Nanobody mutants against a Prosthecobacter lysozyme

The target is a lysozyme from Prosthecobacter sp., possibly one domain of a longer protein. The site is a mostly helical surface near its C-terminus, and the binder is a nanobody (VHH) of 115 residues.

Target sequence: MPRQVNNATLELVRSFEGLYLEAYRDEAGVWTIGYGHTGFDIAGGAVKPGRKLADENEALAILRVDLDNVAKDVEKLLLIRPKAELNDNQFGALVSFAFNVGIGNLEKSALLRRLNGRDYLGTIPEFAKWNRCNGKVLRGLTRRRNAEAALFCSFPPPVISAS

Starting nanobody: QVQLQESGGGLVQAGGSLRLSCAVSGITVSTNFMYWYRQAPGKQRELVAIIAPGGNTQYADSAKGRFTISRDNTKNTVYLQMDNLKPEDTAVYYCNAIIGIDSYWGQGTQVTVSS

Predicted complex (target, then binder):
């Protein structure tokens, strides 16, 4: 089964992405909508000037698809077996990280190397190192990395099994 | 300006206990990850304990069950309680905070465990 992110992960990403119901250009000039969505939405339409979403529910639906796509890419990079050894909060923290910094940055990170070597403890401080944009430390990225590390560090509530 | 100052190290017999303290200024210990590392002579620095902003703790296998990381938010201080100490625990112990690219370290405090 393709692994999906849990609700804690969705809420974490939602909390750090601003909600925009109308398309806007980000700092790099990329048309963006919803919760940090670029490219094509669920309906297959490109984000362009004048694109509007009906409400937050539409933005969340797009975000869930975006996170599921990143989750597939993250799973390809994970070497841990059995897959359930990595709990849903740990998995979600990685997906949130890759969503924000890019899958290529996760792939080359010491974070991923430590995790794939089962150095779970040493993985936690690696999140904090990824708080720069264009060479500058951003306070928002620092807070975001700390929230992702905290999610990785936390235990999920008692699980109702979903086989 | 972030500053960390360790104290509480010393010489102790095997089976004994020590409590290390890390006085922190420039950041709030309750809202940041705080770490204890150690470095034995000729070895690489190793992570020993973590306390997360929400209070969750994590430990190296070598420390689990014997060491307890905690904090006092009113004193902005982090602690490492070390029980049932072994000669293998002999090292310089460092308090650490990581804020983006910047890693802040104290000067270290020596712990020596005699057999």
């Amino acid at each position: 089964m393709p692994r999906q992110v849990n609700n804690a992960t969705l809420e974490l990403v939602r909390s750090f992405e601003g909600l925009y119901l109308e398309a806007y250009r980000d700092e790099a000039g990329v048309w963006t909508i919803g919760y940090g969505h670029t490219g094509f939405d669920i309906a297959g339409g490109a984000v362009k000037p004048g694109r509007k979403l009906a409400d937050e529910n539409e933005a969340l639906a797009i975000l869930r698809v975006d996170l599921d796509n990143v989750a597939k890419d993250v799973e390809k990079l994970l070497l841990i077996r059995p897959k359930a050894e990595l709990n849903d909060n740990q998995f979600g923290a990685l997906v949130s990280f890759a969503f924000n910094v890019g899958i290529g940055n996760l792939e080359k990170s010491a974070l991923l190397r430590r995790l794939n070597g089962r150095d779970y403890l040493g993985t936690i401080p690696e999140f904090a190192k990824w708080n720069r944009c264009n060479g500058k430390v951003l306070r928002g990225l620092t807070r975001r990395r700390n929230a992702e590390a905290a999610l990785f560090c936390s235990f999920p509530p008692p699980v109702i099994s979903a086989s | 300006q972030v500053q960390l100052q360790e104290s509480g190290g010393g010489l102790v017999q095997a089976g004994g206990s020590l409590r290390l303290s890390c006085a922190v200024s420039g950041i709030t210990v309750s809202t940041n990850f705080m770490y204890w590392y150690r470095q034995a002579p000729g070895k690489q620095r190793e992570l020993v304990a973590i306390i997360a902003p929400g209070g969750n703790t994590q430990y190296a296998d070598s420390a689990k069950g014997r060491f307890t990381i905690s904090r006092d938010n009113t004193k902005n201080t982090v602690y490492l309680q070390m029980d049932n100490l072994k000669p293998e625990d002999t090292a310089v112990y460092y308090c650490n905070a990581i804020i983006g690219i910047d890693s802040y370290w104290g000067q270290g405090t020596q712990v020596t465990v005699s057999s």

Residues are numbered sequentially along each chain, without an antibody numbering scheme. All structures here are computed, and each outcome rests on a predicted interface score, not a measured affinity.

The target's helices present Leu121, Ile124, Pro125, Ala128, Thr142, Asn146, Ala149, Ala150 and Cys153, while its loops add Asn131, Arg132, Ser154 and Phe155. At the start, the nanobody's Phe33 (CDR1) lies across Ile124, Asn146, Ala149, Ala150 and Cys153. Its Tyr35, framework Leu47 and Ile50 cover the nonpolar patch of Leu121, Ile124 and Pro125. In CDR2, Ala52 and Gln58 meet the target's Cys153, and in CDR3, Ile101 rests on Arg132. This design is the current lead until a mutant outranks it. Mutations are always in the nanobody.

Phe33Tyr, in CDR1, is a poorer predicted binder. Phenylalanine sits on a largely nonpolar surface around the target's Ala149 and Ala150, whereas the tyrosine mutant has no reliable pose. The added hydroxyl may lack room or a hydrogen-bonding partner there.

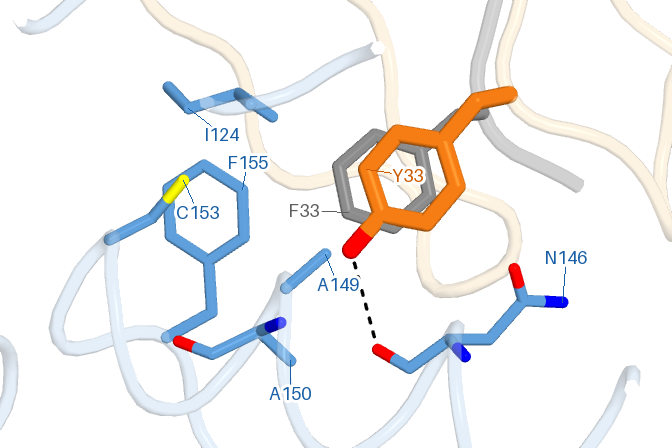
Phe33Tyr beside the target's Ile124, Asn146, Ala149, Ala150, Cys153 and Phe155, with the old side chain gray, the new one orange and target residues blue. Dashes in these pictures mark polar contacts in a single prediction; the text goes by what most predictions agree on, which may be fewer bonds.

With Ile98Trp, in CDR3, predicted binding is much weaker. The isoleucine only grazes the target's Pro125 and Ala128, and the mutant cannot be placed with confidence. Light contact need not mean spare room, and the indole is probably too bulky.

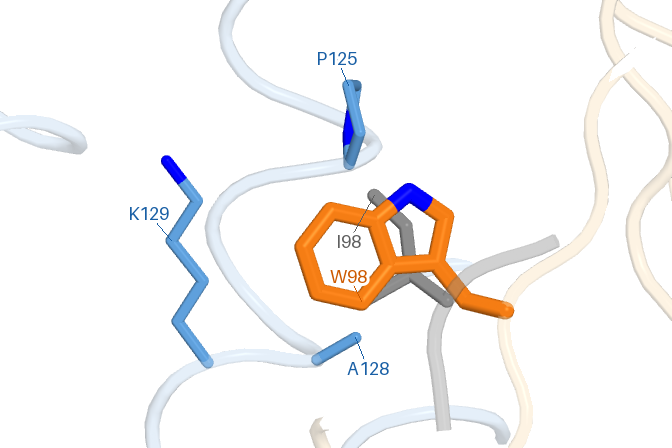
Ile98Trp with the target's Pro125, Ala128 and Lys129.

Asn32Tyr and Phe33Leu in CDR1, together with Asn56Tyr in CDR2, leave the score about level. Position 32 still just brushes the target's Asn146. Leu33 keeps Asn146 and Ala149 but covers less than phenylalanine, while Tyr56 settles more fully on Cys153 and Ser154, and the nanobody's Ile98 moves onto Pro125. Gains and losses may cancel, and the current lead stays.

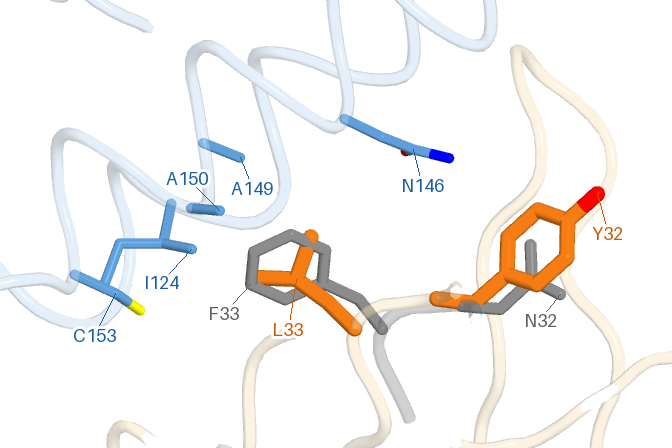
Phe33Leu and Asn32Tyr with the target's Ile124, Asn146, Ala149, Ala150 and Cys153.

The mutant combining Phe33Tyr, Tyr35Asp and Ile98Val is far inferior by the score. No dependable pose emerges. Besides repeating the tyrosine at 33, it trades the ring resting on the target's Pro125 for a carboxylate, which ought to suit that nonpolar spot badly. The share of each mutation is unknown.

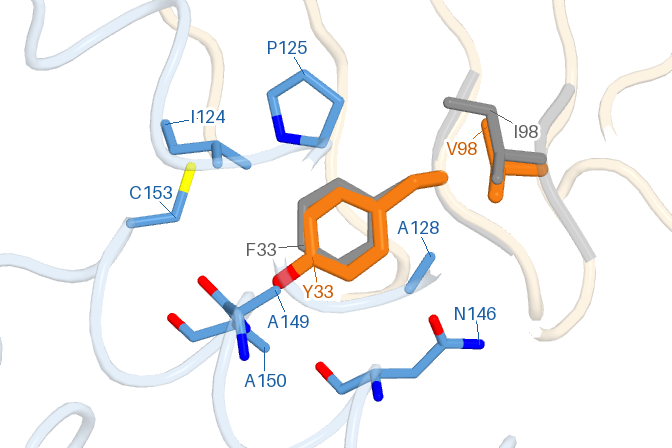
Phe33Tyr and Ile98Val, overlaid on the earlier design's pose, with the target's Ile124, Pro125, Ala128, Asn146 and Cys153.

Ile98Gly is a better predicted binder. The slight touch on the target's Pro125 disappears and only a faint one on Ala128 remains, so added contact at this position does not explain the gain. Removing the side chain may relieve crowding or let CDR3 bend more freely, which would also fit the tryptophan result. This mutant becomes the current lead.

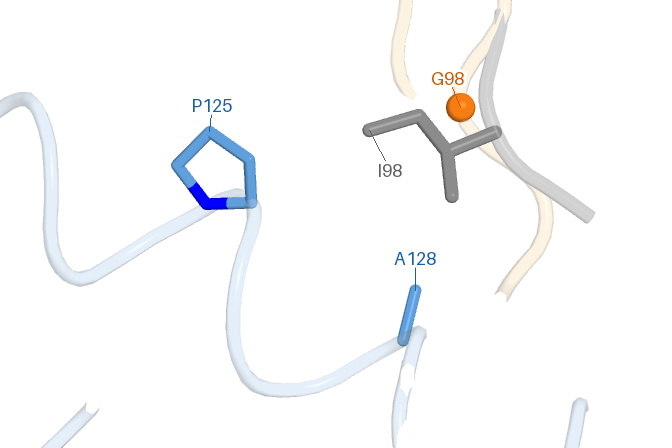
Ile98Gly with the target's Pro125 and Ala128.

With Asn32Gln, Ile99Asn and Gly100Met, the modelled interface deteriorates. Gln32 grazes the target's Asn146 as asparagine did, and position 99 swaps a faint contact with Asn131 for one with Thr142. Met100 finds no lasting partner where glycine skimmed Ala128, Lys129 and Asn131, and the nanobody's Ile101 leaves Arg132. CDR3 seems to sit less well, though no single mutation can be blamed.

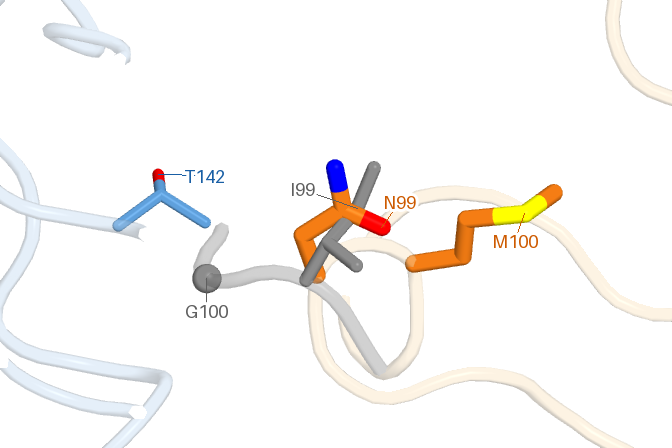
Gly100Met and Ile99Asn near the target's Thr142, with the old binder overlaid on the new pose.

Ala52Asn, Gln58Met and Ile99Asp together give a much poorer predicted binder. Its placement is uncertain, so only the old contacts offer clues. Ala52 lay against the target's Cys153, and Gln58 touched Ile124 and hydrogen-bonded to the Cys153 backbone. Methionine cannot replace that amide's bond, and asparagine may crowd the alanine's space.

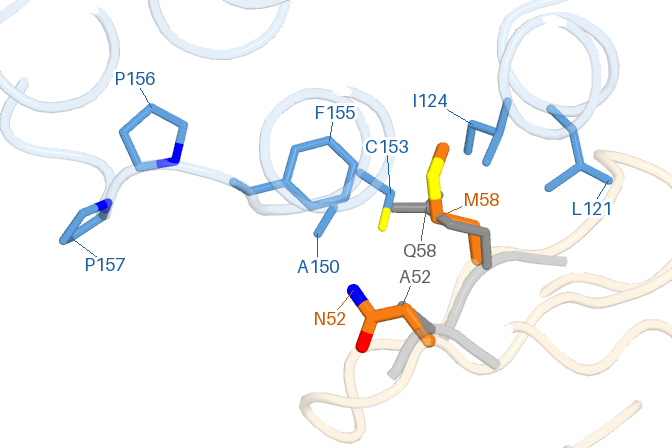
Gln58Met and Ala52Asn with the target's Leu121, Ile124, Ala150, Cys153 and Phe155.

For Ala52Phe, in CDR2, predicted binding is far weaker. The methyl group against the target's Cys153 becomes an aromatic ring, and the model no longer settles on a pose. Both side chains are nonpolar, so size is the likely problem.

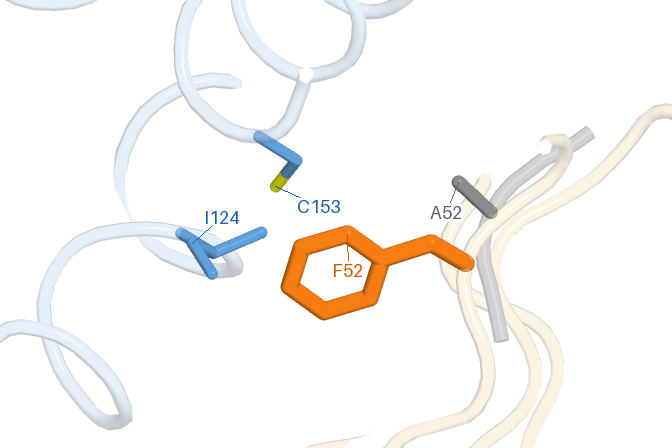
Ala52Phe with the target's Ile124 and Cys153.

Under Phe33Thr and Gly100Arg, the modelled interface deteriorates sharply. There is no trustworthy pose to inspect. Threonine is probably too short and polar to cover the target's Ala149 and Ala150, and arginine brings bulk and positive charge to a position near Lys129. Either could contribute.

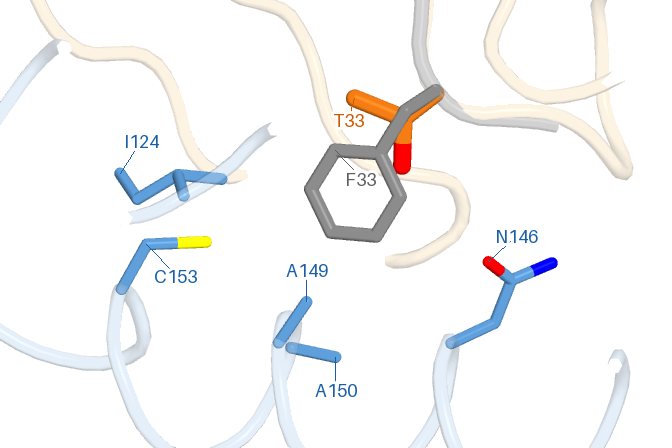
Phe33Thr, overlaid on the earlier design's pose, with the target's Ile124, Asn146, Ala149, Ala150 and Cys153.

Phe33Leu paired with Ile101Asp is superior by the score. Leu33 gives up the target's Ile124 and Cys153, keeps Asn146, Ala149 and Ala150, and adds a backbone hydrogen bond to Asn146. The nanobody's Pro53 now reaches Ala150, perhaps because the smaller side chain allows closer seating. Asp101 loses the isoleucine's contact with Arg132 and has no steady partner, although a negative charge may suit that neighbourhood. Credit cannot be divided, and both mutations join Gly98 in the current lead.

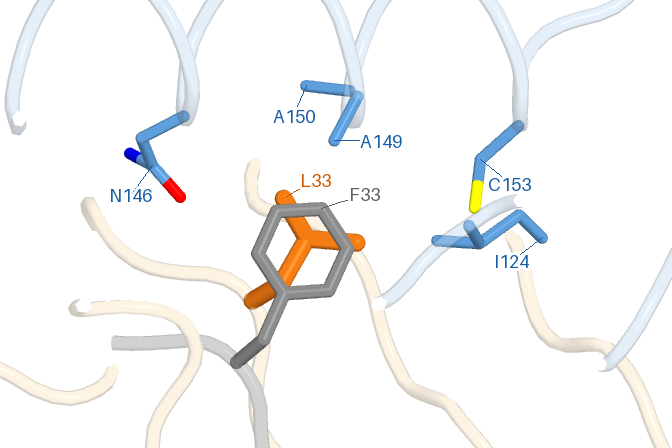
Phe33Leu with the target's Ile124, Asn146, Ala149, Ala150 and Cys153.

Predicted binding is weaker for Ala52Asp, Tyr59Phe and Ile99Arg. In the current lead, Ile99 rests on the target's Thr142 and hydrogen-bonds through its backbone to Asn131, whereas Arg99 makes only glancing contacts. Asp52 sets a charge against Ala150 and Cys153, which is probably costly, and the nanobody's Pro53 loses Ala150. Position 59, in CDR2, hardly reaches Leu121 with either ring.

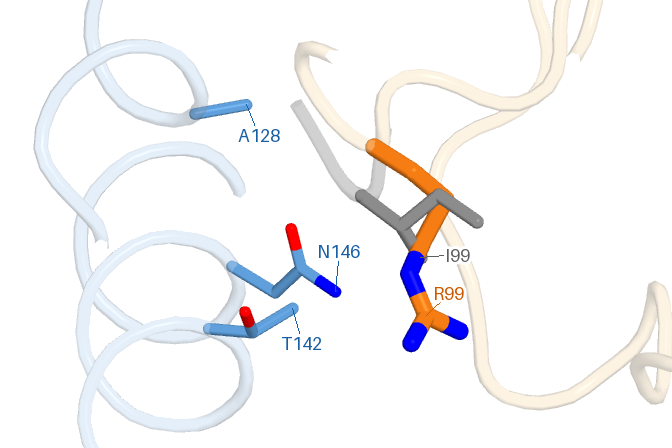
Ile99Arg with the target's Ala128, Thr142 and Asn146.

The Ala52Met and Tyr59Lys mutant is far inferior by the score. It yields no convincing pose. Tyr59 was only marginally in touch with the target's Leu121, while Ala52 sat directly on Cys153. Crowding at 52 would agree with the phenylalanine result, but the lysine may also matter.

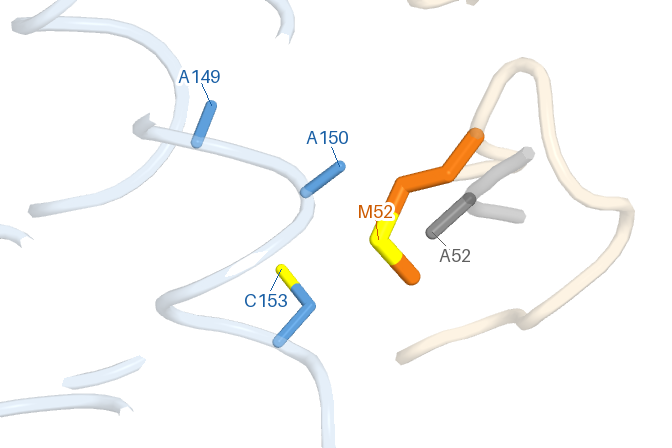
Ala52Met with the target's Ala149, Ala150 and Cys153.

Leu33Ile, Pro53Phe and Asn56Tyr make a poorer predicted binder. Phe53 extends from the target's Ala150 to Asn146 and Ala147, and Tyr56 adds Cys153 to its contact with Ser154. Ile33, however, loses Ala150 and the backbone bond to Asn146. Branching close to the backbone may fit badly at 33, and the extra aromatic contact in CDR2 does not appear to compensate.

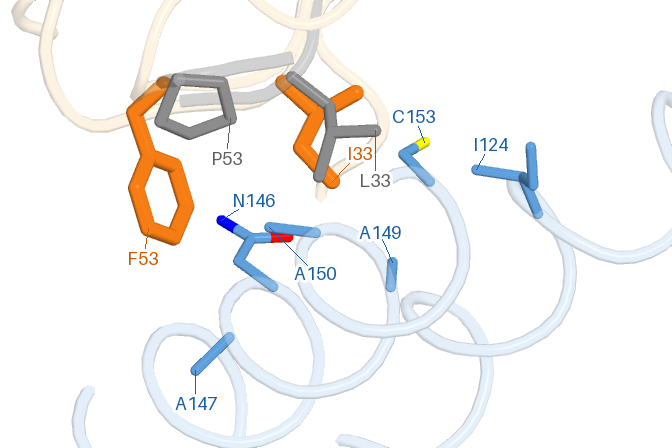
Leu33Ile and Pro53Phe with the target's Ile124, Asn146, Ala147, Ala149, Ala150 and Cys153.

With Thr31Leu, Leu33Met and Asn56Ser, the modelled interface improves. Leu31, in CDR1, gives up threonine's backbone bond to the target's Asn146 and holds no stable contact, but the nanobody's Gly98 gains a backbone bond to that same residue. Met33 preserves leucine's packing and hydrogen bond, and little Ser56 reaches Cys153 as well as Ser154. Flexible methionine and compact serine may permit a snugger fit, though neither is tested alone. All three mutations pass into the current lead.

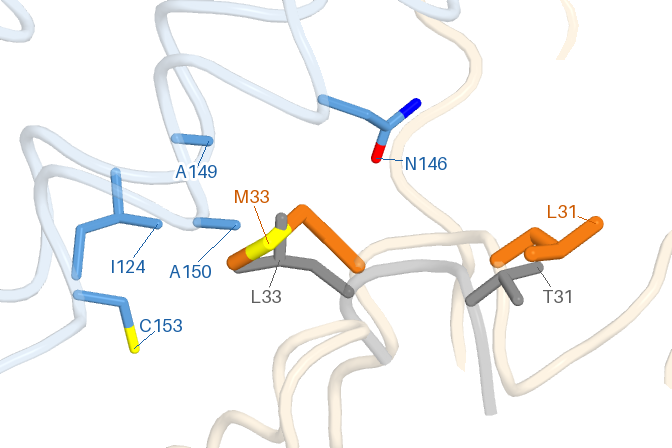
Leu33Met and Thr31Leu with the target's Ile124, Asn146, Ala149, Ala150 and Cys153.

Ala52Trp with Tyr59Phe is inferior by the score. Phe59 remains at the fringe of the target's Leu121, while Trp52 adds Ala149 and Phe155 to the alanine's contacts, and the pose shifts. The nanobody's Leu31 reaches Ile160, Ser56 reaches Phe155, and Asp102 forms a salt bridge with Lys129. Yet Asn32 and Met33 lose their hydrogen bonds to Asn146, and Met33 no longer lies against it. The indole seems to lever CDR1 away from its polar anchor.

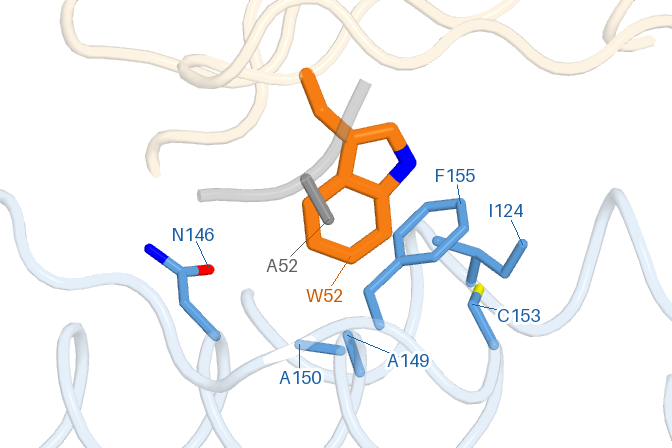
Ala52Trp with the target's Ile124, Asn146, Ala149, Ala150, Cys153 and Phe155.

Pro53Lys and Gly100Leu weaken predicted binding. Lys53 still meets the target's Ala150, but Leu100 loses the glycine's light contact with Ala128 and Asn131. The backbone bonds from the nanobody's Met33 and Gly98 to Asn146, and from Ile99 to Asn131, all vanish. Replacing a proline and a glycine plausibly changes the loop shapes those bonds depend on.

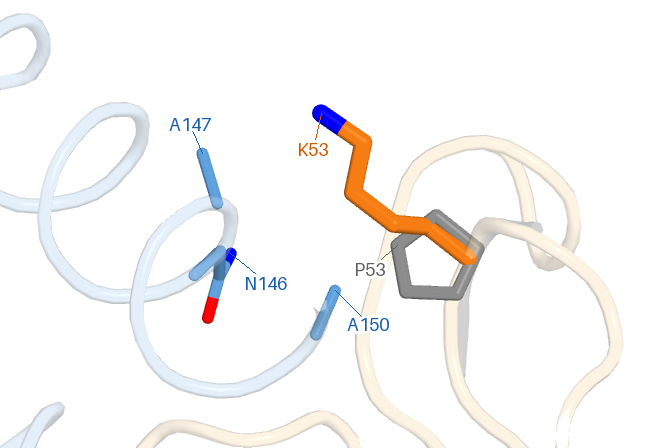
Pro53Lys with the target's Asn146, Ala147 and Ala150.

The modelled interface deteriorates greatly with Tyr35His, Tyr59Ile and Gly98His. His35 only skims the target's Pro125, which tyrosine covered, and Ile59 stays peripheral to Leu121. His98 leans on Pro125 and loses the glycine's backbone bond to Asn146. The nanobody's Gln58 picks up Ile124, but Asn32 and Met33 lose their bonds to Asn146, and Met33 its packing there. A side chain at 98 may again be holding the binder off the surface.

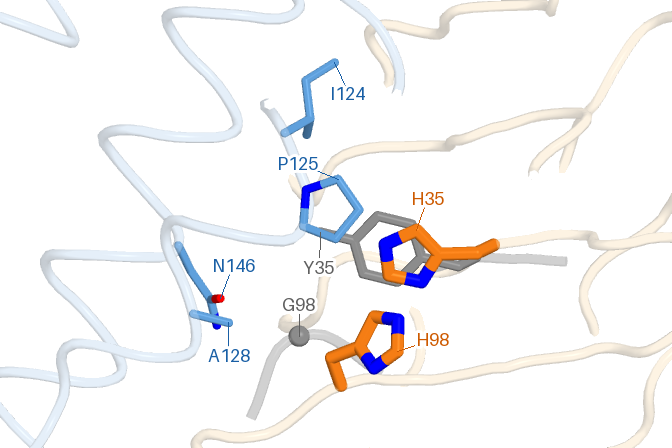
Gly98His and Tyr35His with the target's Ile124, Pro125, Ala128 and Asn146.

Gln58Met with Ile99Ala is a poorer predicted binder. Met58 spreads over the target's Tyr120, Leu121, Ile124 and Cys153 but forfeits the hydrogen bond to the Cys153 backbone. Ala99 loses the bond to Asn131 and scarcely reaches Thr142, and the nanobody's Met33 and Gly98 lose their bonds to Asn146. Broader nonpolar contact apparently does not repay these losses.

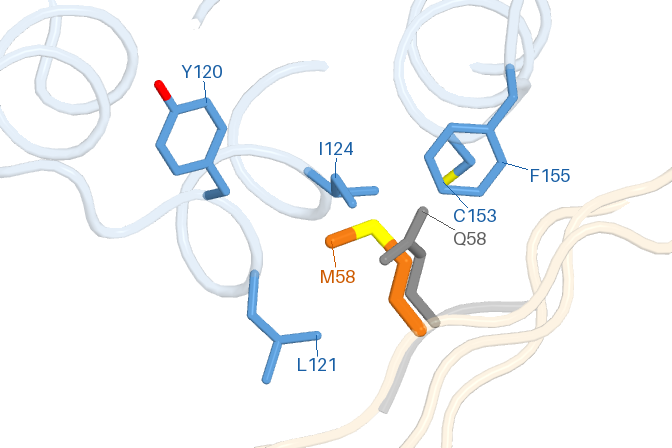
Gln58Met with the target's Tyr120, Leu121, Ile124, Cys153 and Phe155.

The best design overall carries Thr31Leu, Phe33Met, Asn56Ser, Ile98Gly and Ile101Asp. It is a far better predicted binder than the start, with a confidently modelled interface in which Asp101 forms a salt bridge with the target's Arg132.

Final nanobody: QVQLQESGGGLVQAGGSLRLSCAVSGITVSLNMMYWYRQAPGKQRELVAIIAPGGSTQYADSAKGRFTISRDNTKNTVYLQMDNLKPEDTAVYYCNAGIGDDSYWGQGTQVTVSS

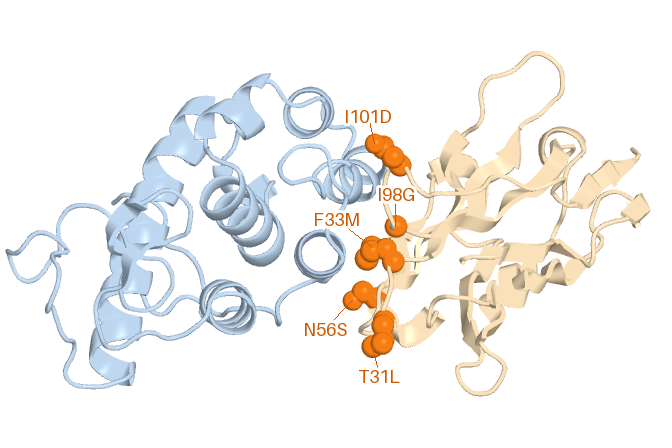
The whole final complex, with the target pale blue, the binder pale orange and the side chains that differ from the start as orange spheres.

The predictions favor a binder that sits close to this target and surrounds its Asn146 with hydrogen bonds, from Asn32 and the backbones of Met33 and Gly98. They favor methionine or leucine at 33 over Ala149 and Ala150, glycine at 98, and alanine at 52 against Ala150 and Cys153. The preferences at 52 and 98 have support from single mutations, while most others are inferred from combinations. Tyr35, Leu47 and Ile50 cover the target's Leu121, Ile124 and Pro125. In CDR2, Pro53 rests on Ala150, Ser56 meets Cys153 and Ser154, and the amide of Gln58 bonds to the Cys153 backbone. In CDR3, Ile99 holds Asn131 and Thr142, Gly100 probably keeps the loop in shape, and an acidic residue at 101 complements Arg132.

The predictions disfavor bulk at 52, 98 and 100, tyrosine or a beta-branched residue at 33, charge against the nonpolar patches, and extra packing that comes at the cost of the hydrogen bonds to the target's Asn146.